# Mutations in a nanobody designed against a DUF1844 domain-containing protein

The target was a DUF1844 domain-containing protein from Candidatus Bathyarchaeota archaeon.

Target sequence: MSDPSGQPVELLQLDIEEILQFFISVTSTKSVLYLGANLTADQEPNKDLEKARISIDTTRMLVETLKPLISKEEAKQLNEVVSNLQLAYVKEAD

Starting nanobody, numbered sequentially along the chain: QVQLVESGGGLVQAEGSLRLSCLVSGDLGFAYLLGWYRQAPGKQREFVARITHLDITSYADSVRGRFTISKDNSKKTLYLQMGSLQPEDTAVYYCRLIKGGSYWGQGTQVTVSS

Predicted starting complex, target first:
């Protein structure tokens, strides 16, 4: 993983595990934002439960795809992230 | 523009400990991965540990149980607590940020003597 080039398609130079982890980070963050959270003082609330559902489901599918490539301990952590997002969705949907 | 500056490397006896730091300057924003990689002489750079902005951690098998990655958001600092160090941990350690693209620090040398 040493590529000094810094090119316009830099994501394509990442290994698939790194890509999946990054996308999990993005979709789990979108999930939290769509549930109405503010992650920084500058961030606008963007509550949207329909998109929250979509982003949570996407996060779950990405985690399932990543599991064969990671340790059982990391898989447990990611399962907890998904479970917590699903619980938060239920709480916001009522 | 993001810059990463590592510190905390040095010479340590086998079974010793070190704590590496990486100061991140610039905007981190949201949805990023921070991590540590290392490169021993004549070898390719290899993954050591990673932490997401949600504190999800990953470790290479060779360091699991001995190294702990963490971060301090208020100080924009990434840490690697390295314990039970062995000569094979000798390498230049690099801080990395993945946020759309990839950014690297300059590296800090860790030397573990037997």

Every structure and effect reported here comes from prediction rather than measurement.

1. The CDR2 mutations I56G and T57Q were together predicted to impair binding. Binder I56 had rested against target Q77, L78 and V81, while T57 had hydrogen-bonded to Q77. The mutant could not be placed reliably on the target. Glycine offers no side chain for packing and loosens the backbone, but either mutation could have been responsible. The starting sequence remained the working design.

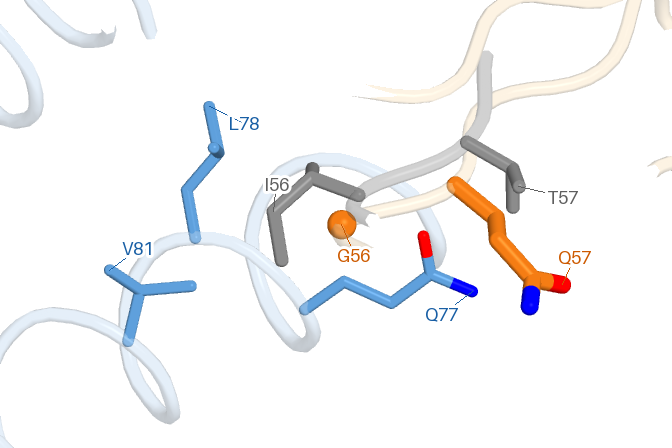
I56G and T57Q near target Q77, L78 and V81, with old side chains in gray, new ones in orange and target residues in blue. In every panel, a dashed line is a polar contact in that particular model; the text follows the consensus of the predictions, so the two can differ.

2. With S58Y in CDR2 and I98F in CDR3, computed binding went up. The serine had hydrogen-bonded to target Q21 and E74; the tyrosine lay against both and also reached L66 and I70. The phenylalanine kept the isoleucine's contacts with target L14 and F22 and added L11. Binder R50 also gained a salt bridge to target E18, and binder Y59 a backbone hydrogen bond to target E74. Both rings plausibly covered more hydrophobic surface, and the pair entered the working design.

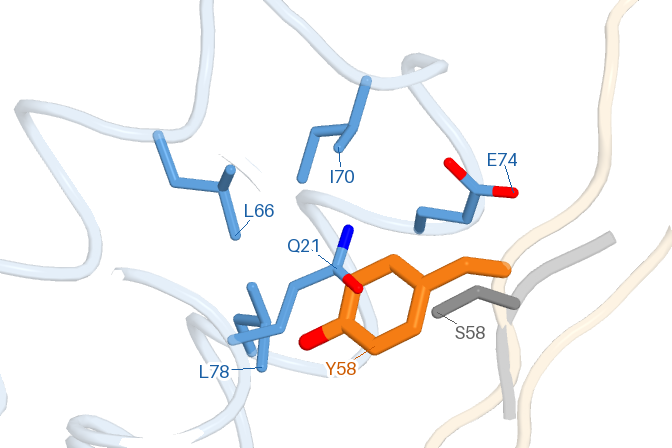
S58Y beside target Q21, L66, I70, E74 and L78.

3. Combining F30P in CDR1 with Y58R left computed binding about level. The proline kept the phenylalanine's contact with target L39, lost T40 and made a backbone hydrogen bond to T29. The arginine gave up packing on target Q21, L66 and I70, but formed salt bridges with E17 and E74 and a hydrogen bond to the L69 backbone. These gains and losses may have offset each other. Neither mutation was kept.

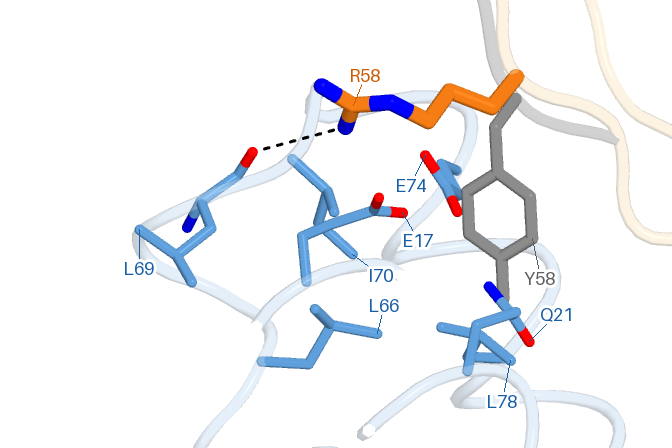
Y58R among target E17, Q21, L66, L69, I70 and E74.

4. D55H, in CDR2, made no appreciable difference in silico. Aspartate and histidine alike only grazed target Q77, which suggested that charge and shape counted for little at this peripheral position. The working design retained D55.

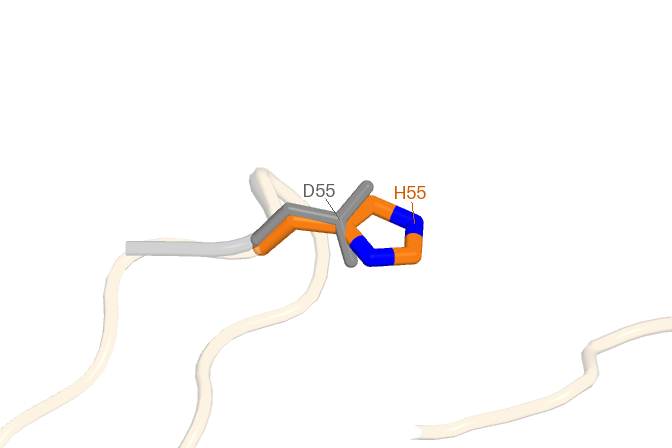
D55H, with no target residue near enough to be drawn.

5. Y58H was predicted to destabilize the complex and was discarded. The histidine touched and hydrogen-bonded to target E74 but no longer packed against Q21, L66 or I70. Binder T57 also lost a hydrogen bond to target Q77. The smaller, more polar ring was apparently a poor substitute for tyrosine on this partly hydrophobic surface.

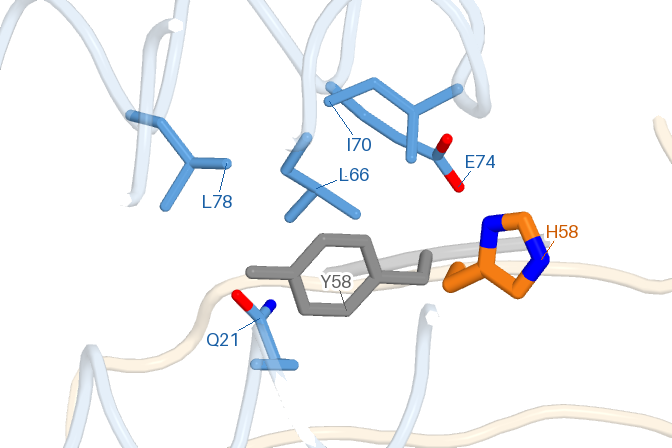
Y58H beside target Q21, L66, I70 and E74.

6. A variant carrying H53I and T57Y, both in CDR2, was expected to be a much weaker binder. Binder H53 had hydrogen-bonded to target S25 and T29, which an isoleucine side chain cannot do, and tyrosine put a bulky ring where T57 had met target Q77. No dependable binding mode emerged, so the two effects could not be separated. The pair was dropped.

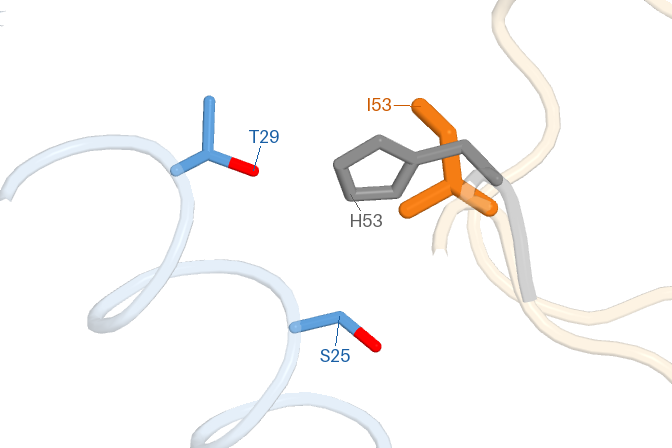
H53I next to target S25 and T29.

7. Computed binding fell sharply when L33I in CDR1 was paired with Y58P. Binder L33 had packed on target Q21 and F22, and Y58 had spanned target Q21, L66, I70 and E74. Proline removes the ring and constrains the backbone, a plausible source of the loss, although L33I may have contributed. The modelled arrangement was too uncertain to reveal new contacts, and the working design stood.

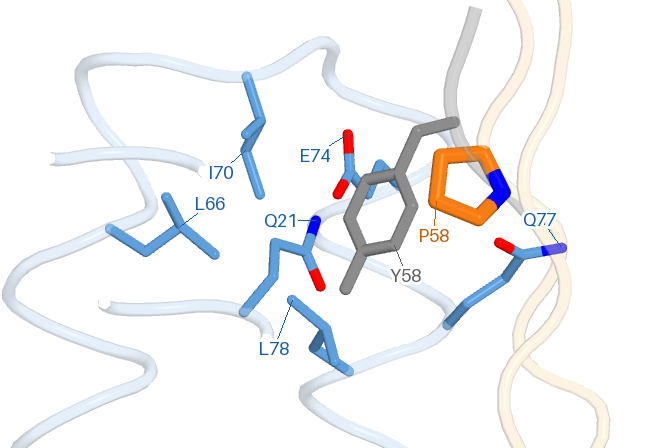
Y58P near target Q21, L66, I70, E74, Q77 and L78.

8. A31V, in CDR1, was predicted to improve binding. The alanine had packed only on target V26, whereas the valine met F22, S25, V26 and T29 along the same helix. Its two extra methyl groups probably filled space left open by alanine, outweighing the loss of contact between binder L33 and target Q21. V31 joined the working design.

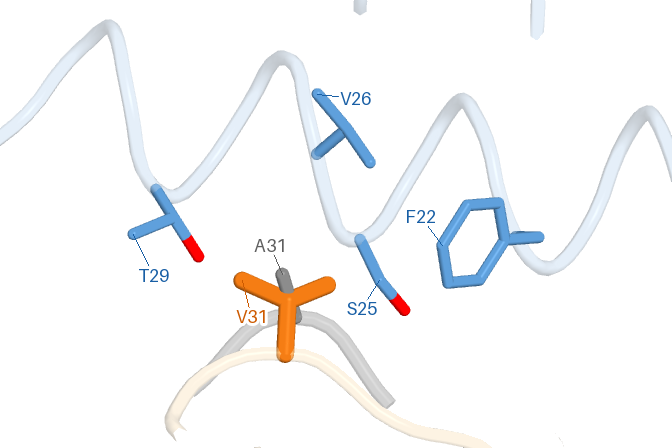
A31V against target F22, S25, V26 and T29.

9. The CDR3 mutation G100V underperformed by a wide margin in silico. The glycine had only skirted target Q7, E10 and F22; the valine packed on F22, and binder F98 gained a contact with target V9. These added contacts did not explain the loss. The loop may have needed glycine's flexibility or small size, and G100 was retained.

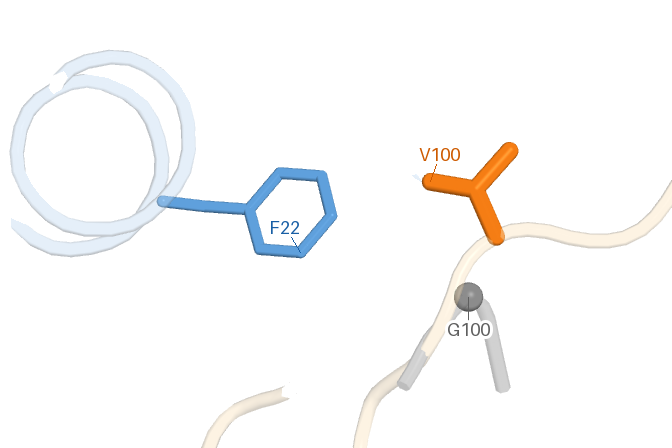
G100V beside target F22.

10. F30I and I56V were jointly predicted to stabilize the complex. The isoleucine at binder position 30 touched the same target loop residues as the phenylalanine, L39 and T40. The valine at 56 kept target Q77 and L78 but no longer reached V81. The contacts offered no clear reason for the gain, and neither mutation could be credited alone. Both were carried forward.

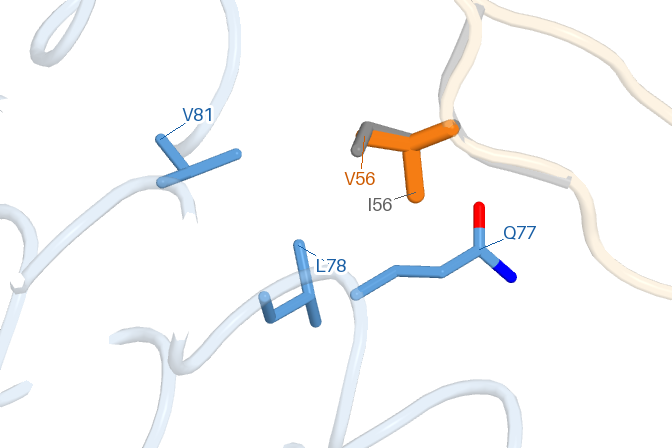
I56V near target Q77, L78 and V81.

11. F98V was expected to be a weaker binder than the working design. The valine still met target L14 and F22 but fell short of L11, and binder L33 lost its packing on target E18. Since the original isoleucine had also missed L11, this hydrophobic patch seemed to favor the reach of an aromatic ring. F98 stayed.

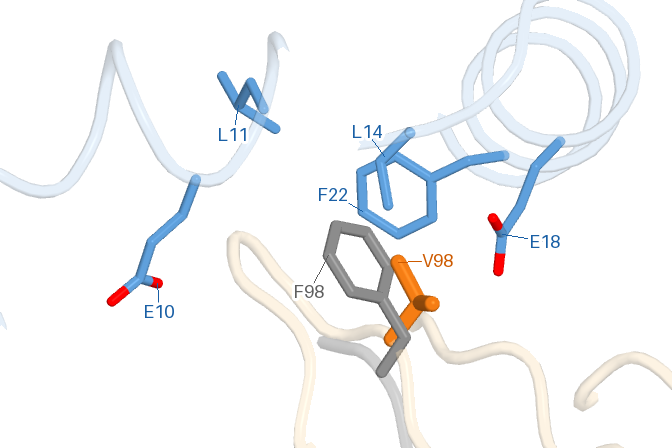
F98V among target E10, L11, L14, E18 and F22.

12. With the CDR1 mutations V31M and L33I, computed binding went down. Although longer than valine, the methionine kept only target V26 and T29, losing F22 and S25. The isoleucine at binder position 33 retained target F22 and exchanged E18 for Q21. A compact side chain may have fitted position 31 better, but the loss could not be assigned to one mutation. Neither was adopted.

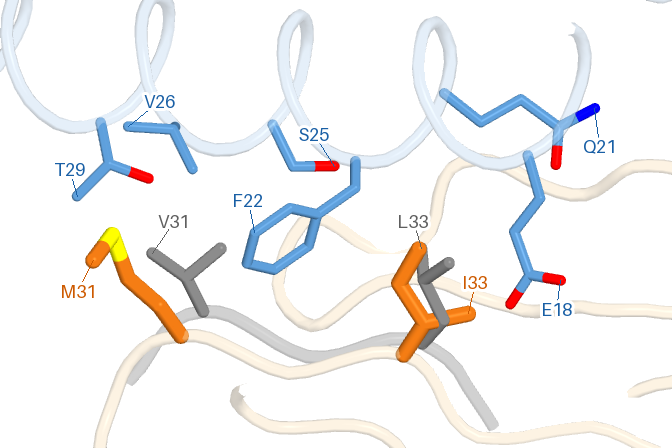
V31M and L33I along target E18, Q21, F22, S25, V26 and T29.

13. Y58R, now accompanied by Y103V in CDR3, was predicted to impair binding. The arginine again traded the tyrosine's packing on target Q21, L66 and I70 for salt bridges to E17 and E74. The valine lost the contact that binder Y103 had made with target P4 and found no lasting replacement. The neutral result with Y58R in step 3 hinted that Y103V was costly, although the background and partner mutation differed. Both were set aside.

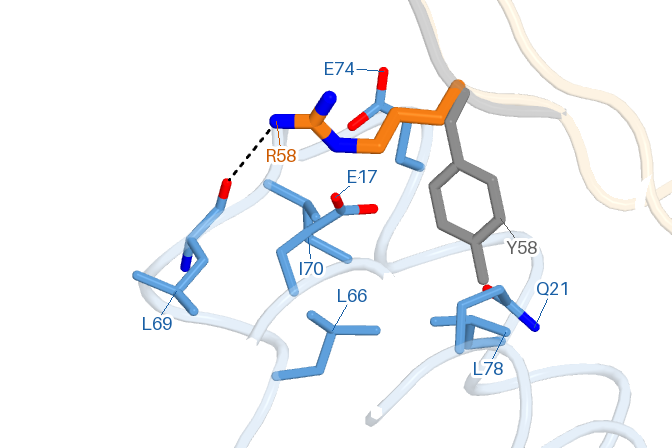
Y58R beside target E17, Q21, L66, L69, I70 and E74.

14. R50Q, in CDR2, was predicted to destabilize the complex severely. The glutamine preserved the arginine's hydrogen bond to target Q21 but lost both the salt bridge and the packing with E18. Binder L33 also lost its contact with target E18. This single mutation implied that a long, positively charged side chain facing that glutamate was important, and R50 was kept.

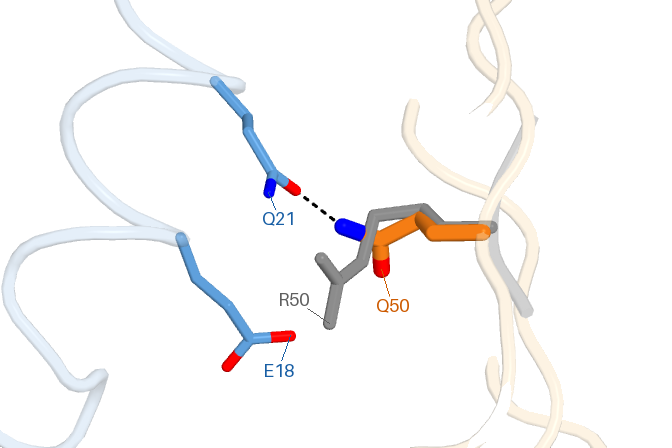
R50Q facing target E18 and Q21.

15. Y58K together with R96L in CDR3 gave what was expected to be a far weaker binder. The leucine could not maintain the salt bridge from binder R96 to target E18 and made no stable contact. The lysine abandoned the tyrosine's packing and paired with E18 instead, while the nanobody shifted and its R50 gained a salt bridge to target E74. The new charge pairs apparently could not replace the original arrangement, and the variant was rejected.

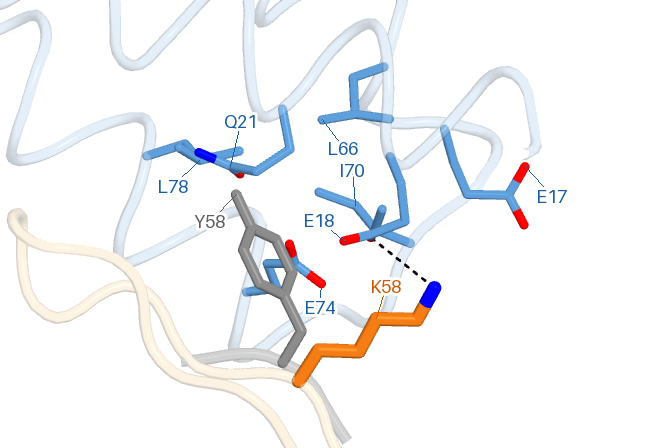
Y58K among target E17, E18, Q21, L66, I70 and E74.

16. Computed binding was essentially unchanged by D55G. Like aspartate and histidine before it, glycine had only marginal contact with target Q77, reinforcing the impression that this side chain contributed little. The working design was left as it was.

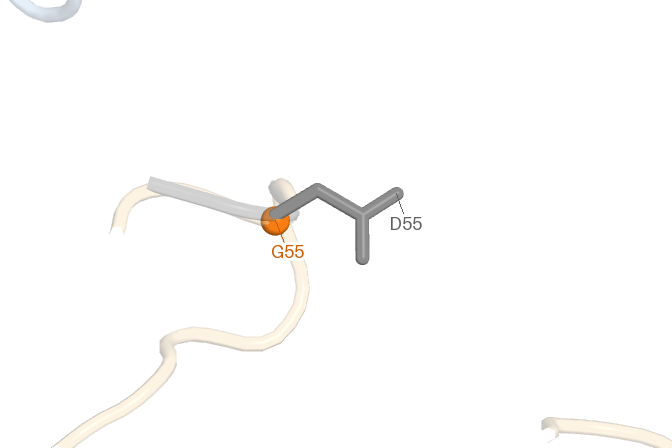
D55G, with no target residue within drawing range.

17. The double mutant V31L and G100L greatly underperformed in silico and was not kept. Binder V31 had fitted against target F22, S25, V26 and T29, with G100 also close to F22. No trustworthy placement was obtained with the two leucines, which may have crowded this region. The result echoed G100V in step 9, leaving the effect of V31L itself unresolved.

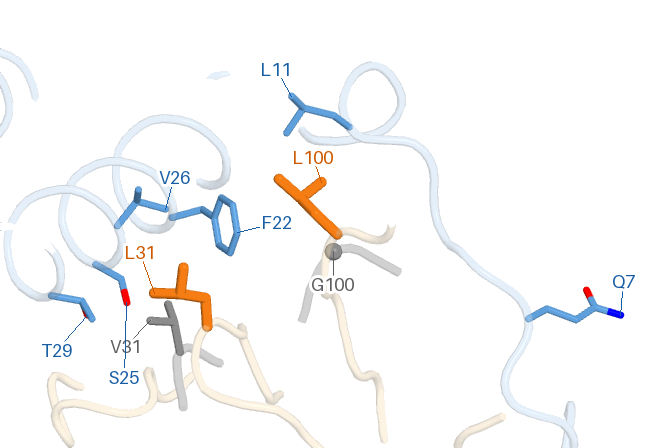
V31L and G100L near target Q7, L11, F22, S25, V26 and T29.

18. T57P and F98I were predicted to impair binding markedly. Proline, which has neither a backbone NH nor a hydroxyl, lost the threonine's hydrogen bonds to target Q77, and neighboring binder V56 lost its packing on that residue. The isoleucine at 98 kept target L14 and F22 but gave up L11. Two separate parts of the interface thus lost contacts, probably both at a cost, and the pair was discarded.

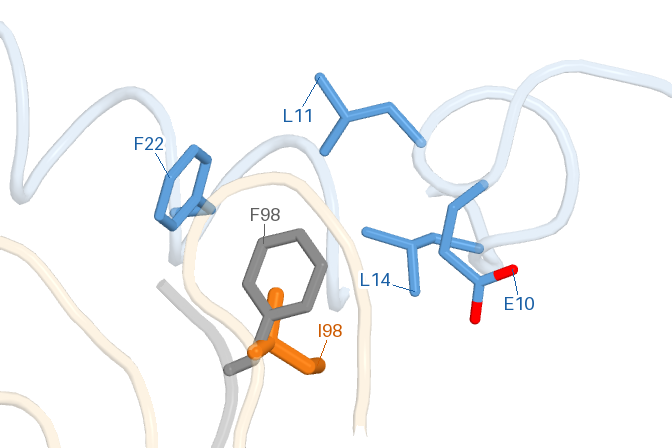
F98I near target E10, L11, L14 and F22.

19. Computed binding declined with V31T and Y103W. Threonine resembles valine in shape but replaces a methyl with a hydroxyl, and it kept only target V26 and T29, losing F22 and S25. The tryptophan did not sustain the tyrosine's contact with target P4. Either the added polarity or the larger ring could have been responsible, and neither mutation was retained.

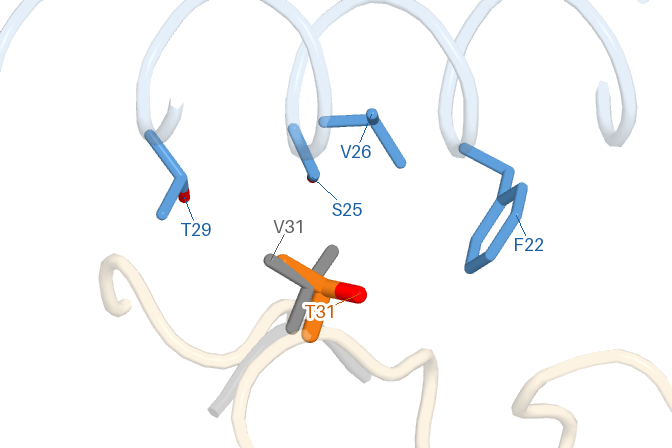
V31T against target F22, S25, V26 and T29.

The best design overall was the working design from step 10, carrying F30I, A31V, I56V, S58Y and I98F. It was expected to be a much stronger binder than the starting nanobody, and its interface was predicted with confidence.

Final sequence: QVQLVESGGGLVQAEGSLRLSCLVSGDLGIVYLLGWYRQAPGKQREFVARITHLDVTYYADSVRGRFTISKDNSKKTLYLQMGSLQPEDTAVYYCRLFKGGSYWGQGTQVTVSS

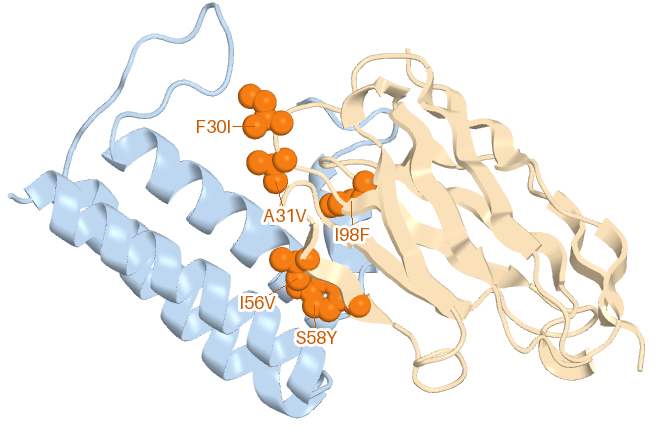
The complete final complex, with the target in pale blue, the binder in pale orange and the side chains that differ from the start as orange spheres.

Taken together, the predictions favored a binder that combined charge pairing at target E18 with well-fitted hydrophobic packing on the surrounding helices. Binder R50 and R96 formed salt bridges to that glutamate, and Y37 added a hydrogen bond; the evidence was clearest for R50. The preferred packing residues were phenylalanine at binder position 98 for target L11, L14 and F22, valine at 31 for target F22, S25, V26 and T29, and tyrosine at 58 for target Q21, L66, I70 and E74. Arginine at 58 was tolerated in one combination but brought no predicted gain.

Around this core, the favored design kept hydrogen bonds from binder H53 to target T29, from T57 to target Q77 and from the Y59 backbone to target E74, which also paired with binder R64. Branched aliphatic residues suited binder positions 30 and 56, and Y103 covered target P4, although none of these positions was tested alone. Position 55 was largely indifferent to the substitutions tried.

The predictions argued against removing the positive charges facing target E18, shrinking the rings at binder positions 58 and 98, or replacing G100 with a bulky aliphatic residue. With less certainty, because the mutations came in pairs, they also disfavored longer or polar side chains at 31, replacement of H53, T57 or Y103, and proline at 57 or 58.